# Antibody Fv Designs Against a TIGR00251 Family Protein

## The target and its site

The target was a TIGR00251 family protein from *Batrachochytrium dendrobatidis*, the chytrid fungus that causes disease in amphibians; the sequence used may be a single domain of it.

Target sequence: MSKRTASKKCLPRQSNVLVKPSSNPDSPLWISKFADGSIRLNTLVKPGTKVSQVIDIQGDAVGIQIAAVAREGEANAELIQTVADVLKLRKYQVAIVAGHKSRTKVLKIDTLLSIEQIQEMILSSMPQ

The binder was an antibody Fv, with a heavy chain (H:) and a light chain (L:), numbered sequentially along each chain.

Starting design, the first template: VH: EVQLVESGGGLVQPGGSLRLSCAASGFTFSSFNMSWVRQAPGKGLEWVSVITYRGSTYYADSVKGRFTISRHNSKNTLYLQMNSLRAEDTAVYYCARRHFTFQVWGQGTTVTVSS VL: DIVMTQSPSFLSASVGDRVTITCRASQGIDSFYVAWYQQKPGKAPKLLIYAASNLRSGVPSRFSGSGSGTEFTLTISSLQPEDFATYYCQQSYNYTSVTFGQGTKLEIK

Predicted starting complex, target first:
């Protein structure tokens, strides 16, 4: 839409941003931001046999397969490592902040990556 | 195993109609944005349309008003209704799972628009 | 629409060669929105590189991408027999108005 059709400048500082509504028309439910600007990632952990990887999106959560481990703490560490590897981050940038004993876990990710960058990295990591 | 399988292509006269289908399997279809991309014989790739996981639809200018993308989530199926077909719509039509990139592709179905 | 123009349109090379394919955008775009695909005859395209320089999981490390602004490149450091294909760049600056380059056909010499 042109600035002339909007005609009024009553809305302060609305710039000529033609891309924003069409850059990502629907926001996914599985990724958002915490108040401090860090990334909130909803995950659903699934048991695997040999490989830890992102496998699907299931509504409001990223489905992540975690290779079989002997102990719950090892599974949480493997989840953190898997996500850090996918996003090319260090382990200390990824933390479980909810659901430590649940298959449904919330991760906090300390990064300068945008939500759009993280979405593309996660979606591009899934096996074919 | 993730798969997209297109069907419904064929020979049609100019002004005719066809409906393409794409059967999806191996992933939660309702969670993903889906798209059609076409390739005319000997030519490059042309994006046609996208439907978001919430059902919002968008079209390339070349097909707007003639083509309709839709989805049936419980059947894991994407559709493309093509009306008022023209010779320049002749192409292989690919179904794709996408975000900013086209990450999973079907093998395509061929549409030929000819007298 | 942003036009993506590839060069060369056709390239003949030998196994082991270093190959570079260039894609020029009609306007400057953030490298995040640029991708590269490989397509073999009779097959669907496959995503190789997203966000200009990130290899998709499972893509051999001999493939690399770079660029910013209006110029983007795909490089194959040591060409293998399975790399003979057509390559496309793609922009998605506008999520609902995607365009591809016209393609670069890479053939064996």
């Amino acid at each position: 839409m042109s600035k002339r059709t909007a005609s009024k400048k009553c809305l302060p500082r609305q710039s000529n941003v033609l891309v924003k509504p069409s850059s990502n028309p629907d926001s996914p439910l599985w990724i958002s931001k915490f108040a401090d600007g860090s990334i909130r990632l909803n995950t659903l952990v699934k048991p695997g046999t040999k490989v830890s990887q992102v496998i699907d999106i299931q509504g409001d959560a990223v489905g992540i397969q975690i290779a079989a481990v002997a102990r719950e703490g090892e599974a949480n560490a493997e989840l953190i490592q898997t996500v850090a590897d996918v996003l090319k981050l260090r382990k200390y940038q990824v933390a479980i902040v909810a659901g430590h004993k649940s298959r449904t876990k919330v991760l906090k990710i300390d990064t300068l990556l945008s939500i759009e960058q993280i979405q593309e990295m996660i979606l591009s990591s899934m096996p074919q | 195993e993730v798969q997209l399988v297109e069907s419904g292509g064929g020979l049609v006269q100019p002004g005719g109609s066809l409906r393409l289908s794409c059967a999806a399997s191996g992933f939660t279809f309702s969670s993903f944005n889906m798209s059609w991309v076409r390739q005319a014989p000997g030519k490059g790739l042309e994006w046609v349309s996208v439907i978001t996981y919430r059902g919002s639809t968008y079209y390339a200018d070349s097909v707007k008003g003639r083509f309709t993308i839709s989805r049936h989530n419980s059947k894991n199926t994407l559709y493309l209704q093509m009306n008022s077909l023209r010779a320049e719509d002749t192409a292989v039509y690919y179904c794709a799972r996408r975000h900013f990139t086209f990450q999973v592709w079907g093998q395509g179905t061929t549409v030929t628009v000819s007298s | 629409d942003i036009v993506m123009t590839q060069s060369p349109s056709f390239l003949s090379a030998s196994v082991g060669d270093r190959v570079t394919i260039t894609c020029r955008a009609s306007q400057g775009i953030d490298s995040f929105y640029v991708a590269w695909y490989q397509q073999k005859p009779g097959k669907a395209p496959k995503l190789l590189i997203y966000a200009a320089s990130n290899l998709r999981s499972g893509v051999p490390s001999r493939f690399s991408g770079s660029g910013s602004g209006t110029e983007f490149t795909l490089t194959i450091s040591s060409l293998q027999p399975e790399d003979f294909a057509t390559y496309y760049c793609q922009q998605s600056y506008n999520y609902t108005s995607v365009t591809f380059g016209q393609g670069t056909k890479l053939e064996i010499k």

No experiment has tested any of this; the structures and the outcomes are both model predictions.

The modelled site combined three surfaces: a loop running from Leu18 to Pro28, a short strand at Asp56 to Gln58, and a helical stretch from Glu116 to Ser124, with the chain end at Met126 to Gln128 close by. It offered acidic side chains (Asp26, Asp56, Glu116, Glu120), greasy patches (Ile57, Leu123, Met126) and exposed backbone. In the starting model, CDR-H1 met the strand, CDR-H2 met the loop around Asp26, CDR-H3 lay along the helix, and the light chain covered the rest of the helix and the loop near Val19 and Pro25.

## CDR-H1, CDR-H2 and the light chain's helix contacts

Design 1 carried H:p.Phe27His + H:p.Phe32Lys + H:p.Tyr58Trp. It was predicted to be neutral, and the template was kept. In CDR-H1, Phe32 had rested on target Ile57 and Met126; Lys32 instead formed a salt bridge with Asp56, bonded to the backbone of Ile57 and lay against Leu123. His27 stayed marginal near Asp56, and Trp58 in CDR-H2 kept the contact with Pro25. The new charge pairing probably offset the lost greasy contact.

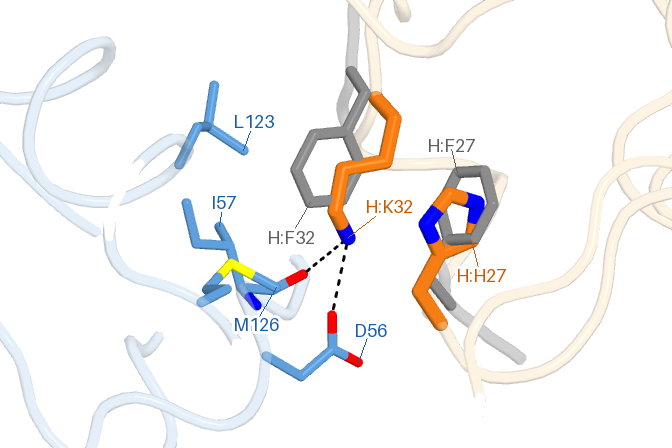
Close-up of H:p.Phe32Lys and H:p.Phe27His, with the old side chains in gray, the new ones in orange, and target Asp56, Ile57, Leu123 and Met126 in blue. Only one of the repeated predictions is pictured each time, with dashes for its possible hydrogen bonds; only those that persist from model to model count as bonds in the text.

Design 2 combined H:p.Phe32Val + L:p.Tyr50Trp. It ranked lower than the template, which stayed in place. Val32 made no lasting contact with the target, whereas Phe32 had reached Ile57 and Met126. Trp50, at a light-chain framework position, kept Glu120 and Met121 but lost Ser124. New CDR-L1 contacts with Leu18 and Val19 did not compensate. Valine's smaller side chain may have been too short here, though the two mutations were not separated.

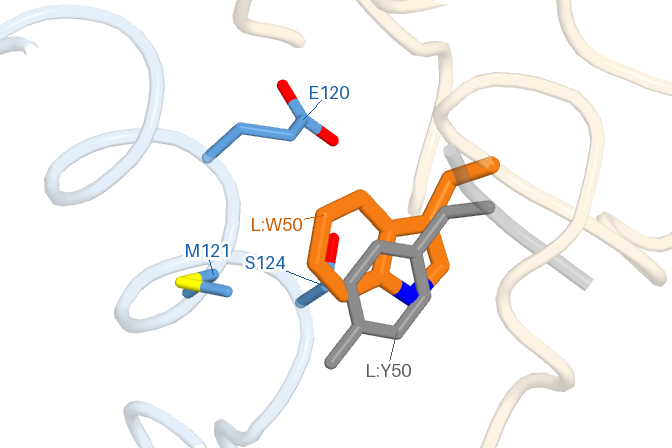
Close-up of L:p.Tyr50Trp with target Glu120, Met121 and Ser124.

Design 3 paired H:p.Tyr58Ile + L:p.Arg56Tyr. Its predicted affinity was far lower, and it was set aside. Ile58 lost the contact with target Pro25 that both tyrosine and tryptophan had made. In CDR-L2, Arg56 had bonded to the backbone of Ser124 and covered Gln128; Tyr56 still touched both residues but without the hydrogen bond. Loss of that polar link is a plausible contributor.

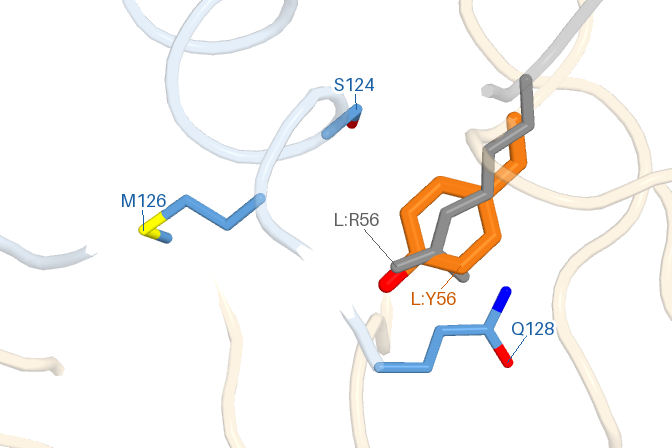
Close-up of L:p.Arg56Tyr with target Ser124, Met126 and Gln128.

## CDR-H2 and CDR-L3 around the target loop

Design 4 introduced H:p.Arg54Gly + L:p.Tyr93Trp + L:p.Thr96Val. It outperformed the template in silico and became the new template. Gly54 replaced arginine's side-chain contact with target Asp26 by a hydrogen bond from its own backbone. In CDR-L3, Tyr93 had lain against Val19, while Trp93 spread over Leu18, Lys20 and Pro21. Val96 lost only a marginal touch on Pro25. Tryptophan's larger aromatic surface may have helped, but the trio was tested only together.

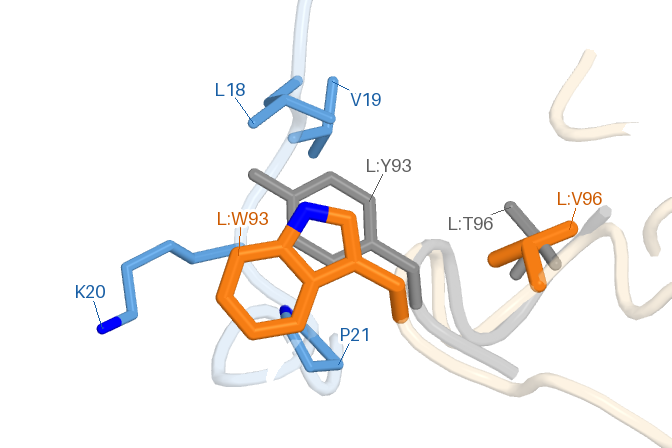
Close-up of L:p.Tyr93Trp and L:p.Thr96Val, the old binder laid onto the new pose, with target Leu18, Val19, Lys20 and Pro21.

## CDR-H3 and its light-chain neighbours

Design 5 changed CDR-H3 through H:p.His99Arg + H:p.Gln103Tyr. It was predicted to be strongly deleterious, so the template stood. His99 had bonded to the backbone of target Glu116 and lain against Gln119, Glu120 and Leu123; Gln103 had bonded to Glu120 and touched Leu123 and Ser124. The model could not place the variant reliably, so no new contacts can be read. Both replacements were bulkier, which may have disturbed a close fit.

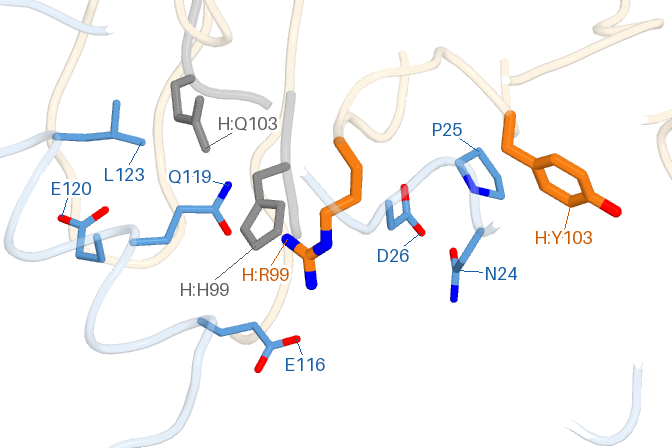
Close-up of H:p.His99Arg and H:p.Gln103Tyr with target Asn24, Pro25, Asp26, Glu116, Gln119, Glu120 and Leu123.

Design 6 combined H:p.Arg97Lys + L:p.Tyr50Asn. It ranked far lower, leaving the template unchanged. Arg97 had only grazed target Met126, and lysine kept its positive charge. Tyr50 had rested on Met121 and Ser124, and asparagine removed that aromatic surface. This second change looks the likelier cause, but the binding pose was uncertain and the pair was not split.

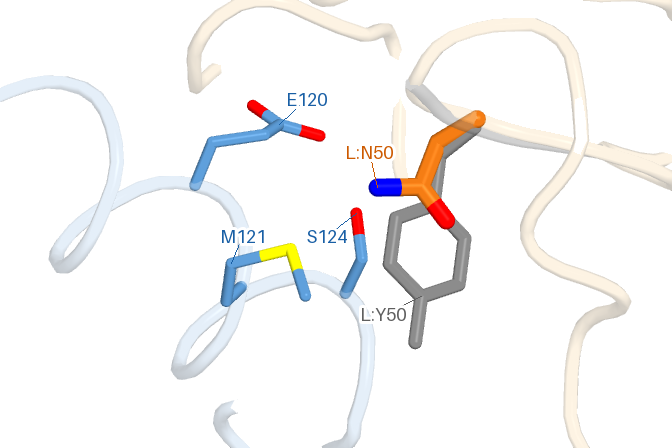
Close-up of L:p.Tyr50Asn, the variant laid onto the earlier design's pose, with target Glu120, Met121 and Ser124.

Design 7 joined H:p.Gln103Thr + L:p.Asn54Ser + L:p.Trp93Tyr. A large predicted loss followed, and the template was retained. Gln103 had bonded to target Glu120, Asn54 in CDR-L2 had been peripheral to Lys88 and Met121, and Trp93 had covered Leu18, Lys20 and Pro21. The variant's placement was unreliable. Threonine is shorter than glutamine and may not have reached Glu120; tyrosine at L:93 had been accommodated in the starting design.

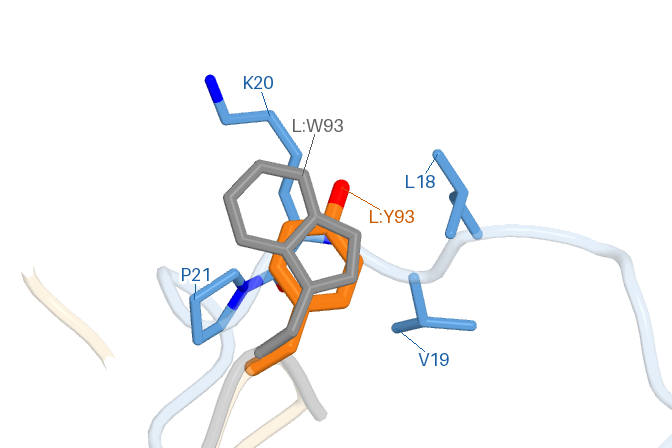
Close-up of L:p.Trp93Tyr, the variant laid onto the earlier design's pose, with target Leu18, Val19, Lys20 and Pro21.

## CDR-H2, CDR-L1 and the tip of CDR-L3

Design 8 carried H:p.Tyr53Leu + L:p.Gly28Asn + L:p.Tyr33Ala. It underperformed the template by a wide margin in silico and was not adopted. Leu53 kept target Pro28 but lost Asp26 and the bond to the backbone of Ser27. In CDR-L1, Ala33 lost tyrosine's hydrogen bond to Gln117, while position 28 had been marginal from the outset. Both tyrosine replacements removed polar reach, a reasonable explanation that cannot be assigned to either one.

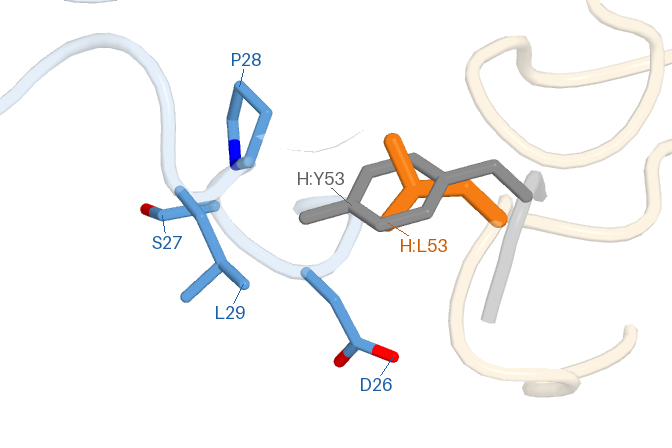
Close-up of H:p.Tyr53Leu with target Asp26, Ser27, Pro28 and Leu29.

Design 9 tested L:p.Ser57Ala + L:p.Tyr95Ile. Predicted affinity was essentially unchanged, and the template remained. Ser57 and its alanine replacement both sat at the fringe near target Gln128. Tyr95 had made only slight contact with Ser23 and Asn24, and Ile95 made none that lasted. Because so little contact was at stake, a small effect is unsurprising, even though Gly54 lost its backbone bond to Asp26.

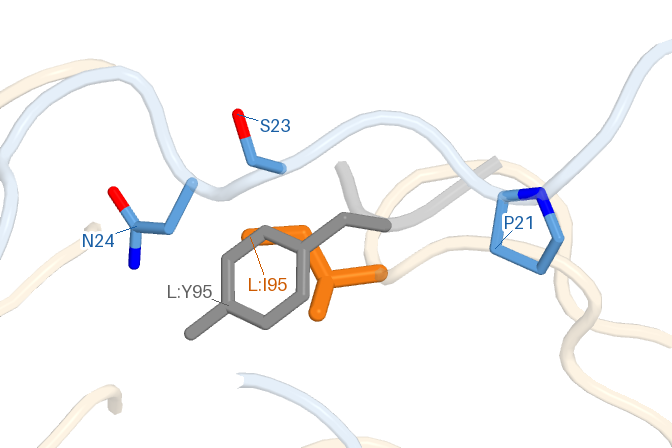
Close-up of L:p.Tyr95Ile with target Pro21, Ser23 and Asn24.

Design 10 brought together H:p.Phe32Ile + L:p.Tyr33Phe + L:p.Tyr95Asn. It was predicted to be strongly deleterious, and the template was kept. H:Phe32 had rested on target Ile57, Leu123 and Met126, and L:Tyr33 had bonded to Gln117. No trustworthy pose emerged. Isoleucine lacks the aromatic ring and phenylalanine lacks the hydroxyl, so either loss could have contributed.

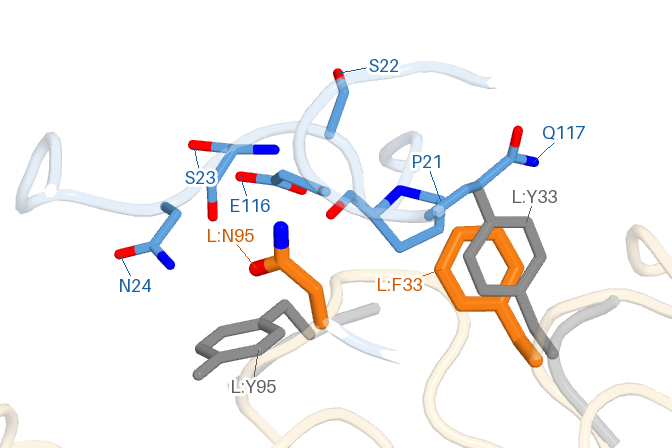
Close-up of L:p.Tyr95Asn and L:p.Tyr33Phe, the variant laid onto the earlier design's pose, with target Pro21, Ser22, Ser23, Asn24, Glu116 and Gln117.

Design 11 combined H:p.Tyr53Ser + H:p.Tyr58Gly + L:p.Arg56Met. It ranked far below the template, which stayed in place. The three original residues had touched target Asp26 and Pro28, Pro25, and Gln128 respectively, with Tyr53 also bonded to the backbone of Ser27 and Arg56 to that of Ser124. The mutations removed two aromatic rings and a charge. That broad loss is a likely reason, although the variant's pose was unclear.

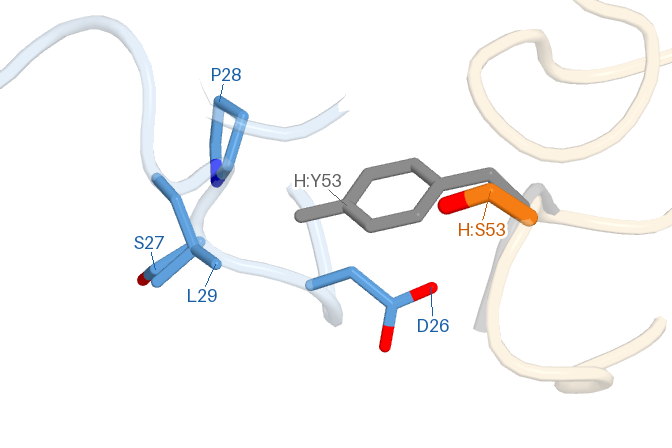
Close-up of H:p.Tyr53Ser, the variant laid onto the earlier design's pose, with target Asp26, Ser27, Pro28 and Leu29.

## CDR-H3 against the helix, with CDR-L1 and CDR-L2

Design 12 contained H:p.Gln103Val + L:p.Gln27Ser + L:p.Arg56Thr. The predicted loss was large, and the template did not change. Gln27 had made no lasting contact. Gln103 had bonded to target Glu120, which valine's side chain cannot do, and Arg56 had bonded to the backbone of Ser124. Losing these polar links may explain the drop, but the model gave no dependable interface to confirm it.

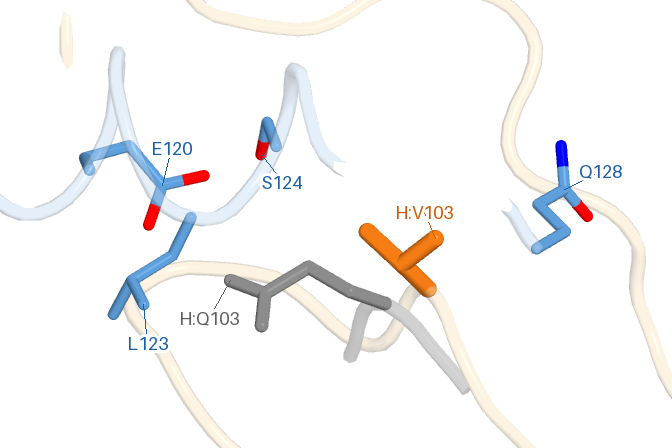
Close-up of H:p.Gln103Val, the variant laid onto the earlier design's pose, with target Glu120, Leu123, Ser124 and Gln128.

Design 13 paired H:p.Phe100Asn + H:p.Thr101Leu. It ranked much lower, and the template was retained. Phe100 had lain against target Glu116 and Glu120, while Thr101 had bonded to Glu120 and Ser124. Asparagine gave up the aromatic surface and leucine the hydroxyl. Either could have mattered; the variant's position on the target was not resolved.

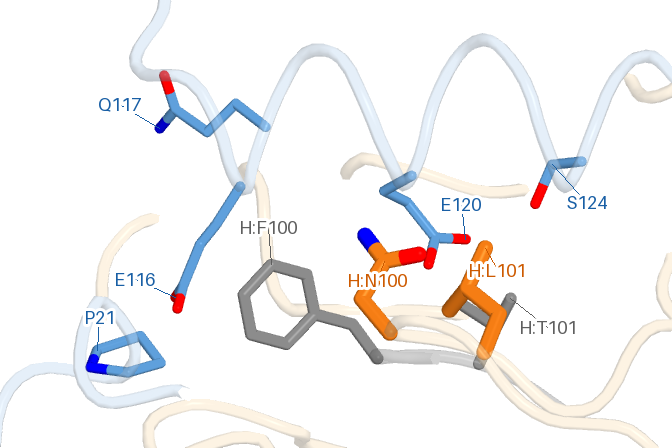
Close-up of H:p.Phe100Asn and H:p.Thr101Leu, the variant laid onto the earlier design's pose, with target Pro21, Glu116, Gln117, Glu120 and Ser124.

Design 14 made the light-chain changes L:p.Phe32Gln + L:p.Arg56Gln. It was predicted to be strongly deleterious and was not carried forward. Phe32 in CDR-L1 had rested on target Gln117, Glu120 and Met121; Arg56 had bonded to the backbone of Ser124 and covered Gln128. Glutamine supplied neither an aromatic ring nor a positive charge, a probable weakness at both sites, though again without a reliable pose.

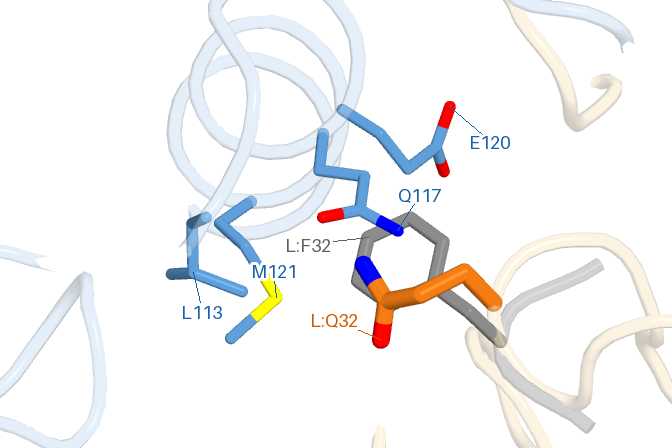
Close-up of L:p.Phe32Gln, the variant laid onto the earlier design's pose, with target Leu113, Gln117, Glu120 and Met121.

## CDR-H3 and CDR-L3

Design 15 joined H:p.Thr101Ser + L:p.Asn94Asp. It ranked higher than the template and replaced it. Ser101 kept the hydrogen bonds to target Glu120 and Ser124, losing only threonine's packing against Glu120. Asn94 had been marginal near Pro21; Asp94 settled against Pro21 and bonded to Ser22. That added polar contact may account for the predicted gain, but the pair was not separated.

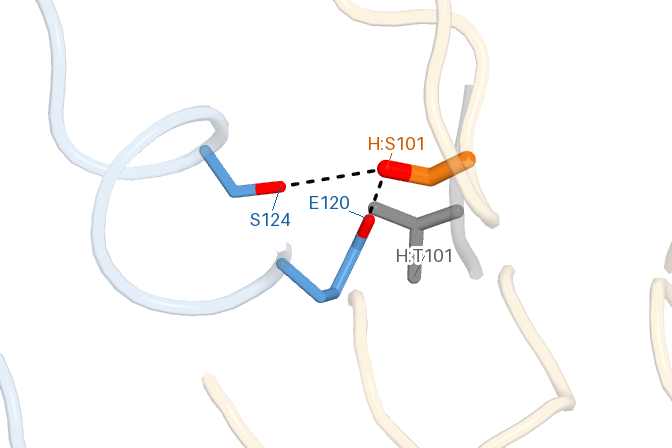
Close-up of H:p.Thr101Ser with target Glu120 and Ser124.

Design 16 stripped CDR-L3 through L:p.Trp93Ser + L:p.Asp94Gly. It was predicted to be neutral, and the template stayed as it was. Trp93 had covered target Leu18 to Pro21 and Asp94 had bonded to Ser22; neither replacement made a lasting contact. H:Tyr58 and H:Thr52 also lost Pro25. A new bond from H:Tyr53 to the backbone of Asp26 and contact between L:Phe32 and Leu113 were modest gains, so the contacts do not explain the unchanged rank.

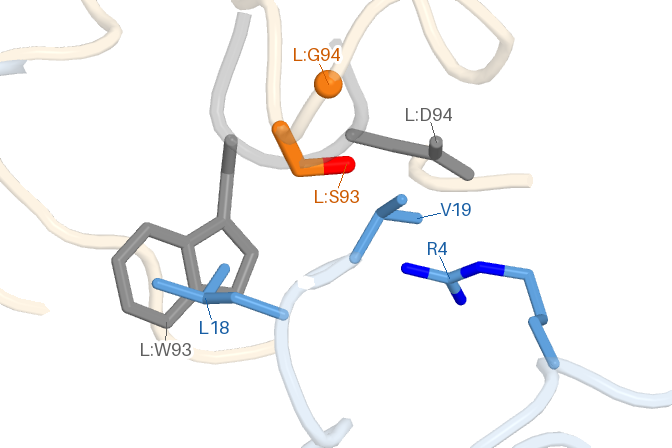
Close-up of L:p.Trp93Ser and L:p.Asp94Gly, the old binder laid onto the new pose, with target Arg4, Leu18 and Val19.

## The overall best design

Design 15 was the overall best and ranked far higher than the starting design, with a confidently modelled interface. It carried H:p.Arg54Gly + H:p.Thr101Ser + L:p.Tyr93Trp + L:p.Asn94Asp + L:p.Thr96Val.

Final sequence: VH: EVQLVESGGGLVQPGGSLRLSCAASGFTFSSFNMSWVRQAPGKGLEWVSVITYGGSTYYADSVKGRFTISRHNSKNTLYLQMNSLRAEDTAVYYCARRHFSFQVWGQGTTVTVSS VL: DIVMTQSPSFLSASVGDRVTITCRASQGIDSFYVAWYQQKPGKAPKLLIYAASNLRSGVPSRFSGSGSGTEFTLTISSLQPEDFATYYCQQSWDYVSVTFGQGTKLEIK

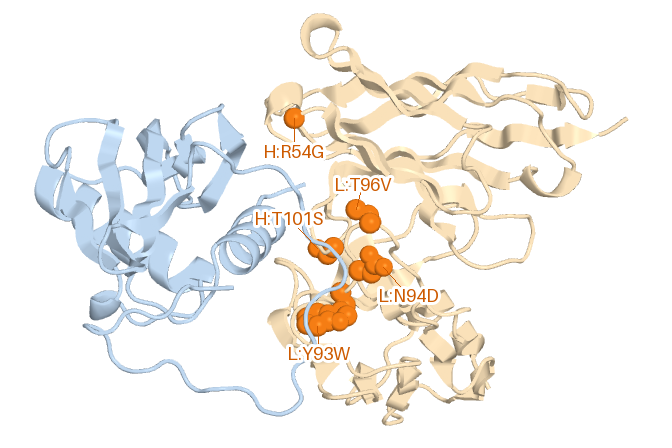
The whole final complex, with the target in pale blue, the binder in pale orange, and the side chains that differ from the start as orange spheres.

## What this target wants from a binder

The predictions favored a polar and aromatic CDR-H3 along the helix. H:Gln103 was the most consistent position: tyrosine, threonine and valine all appeared in designs that ranked far lower. H:His99 and H:Phe100 were also best left alone on the evidence of one paired design each. At H:101, a small hydroxyl side chain suited Glu120 and Ser124; serine was accepted, whereas leucine appeared in a heavy loss.

On the light chain, L:Arg56 deserved the same protection, since tyrosine, methionine, threonine and glutamine each coincided with a large loss. Aromatic residues were favored at L:32 and L:50, although tryptophan at L:50 came with a lower rank. Tyrosine was the safest choice at L:33.

Facing the loop and strand, the predictions favored tyrosine at H:53, an aromatic at H:58, and phenylalanine at H:32, where lysine was tolerated but valine and isoleucine accompanied losses. Glycine at H:54 and tryptophan and aspartate at L:93 and L:94 belonged to improved designs, yet removing the latter two together cost nothing in rank, so their value remains uncertain. L:95 tolerated isoleucine.

What to avoid, then, was trimming aromatic rings or replacing hydrogen-bonding side chains with greasy ones at the central contacts. Nearly every mutation was tested in company, so these are patterns across designs, not isolated effects.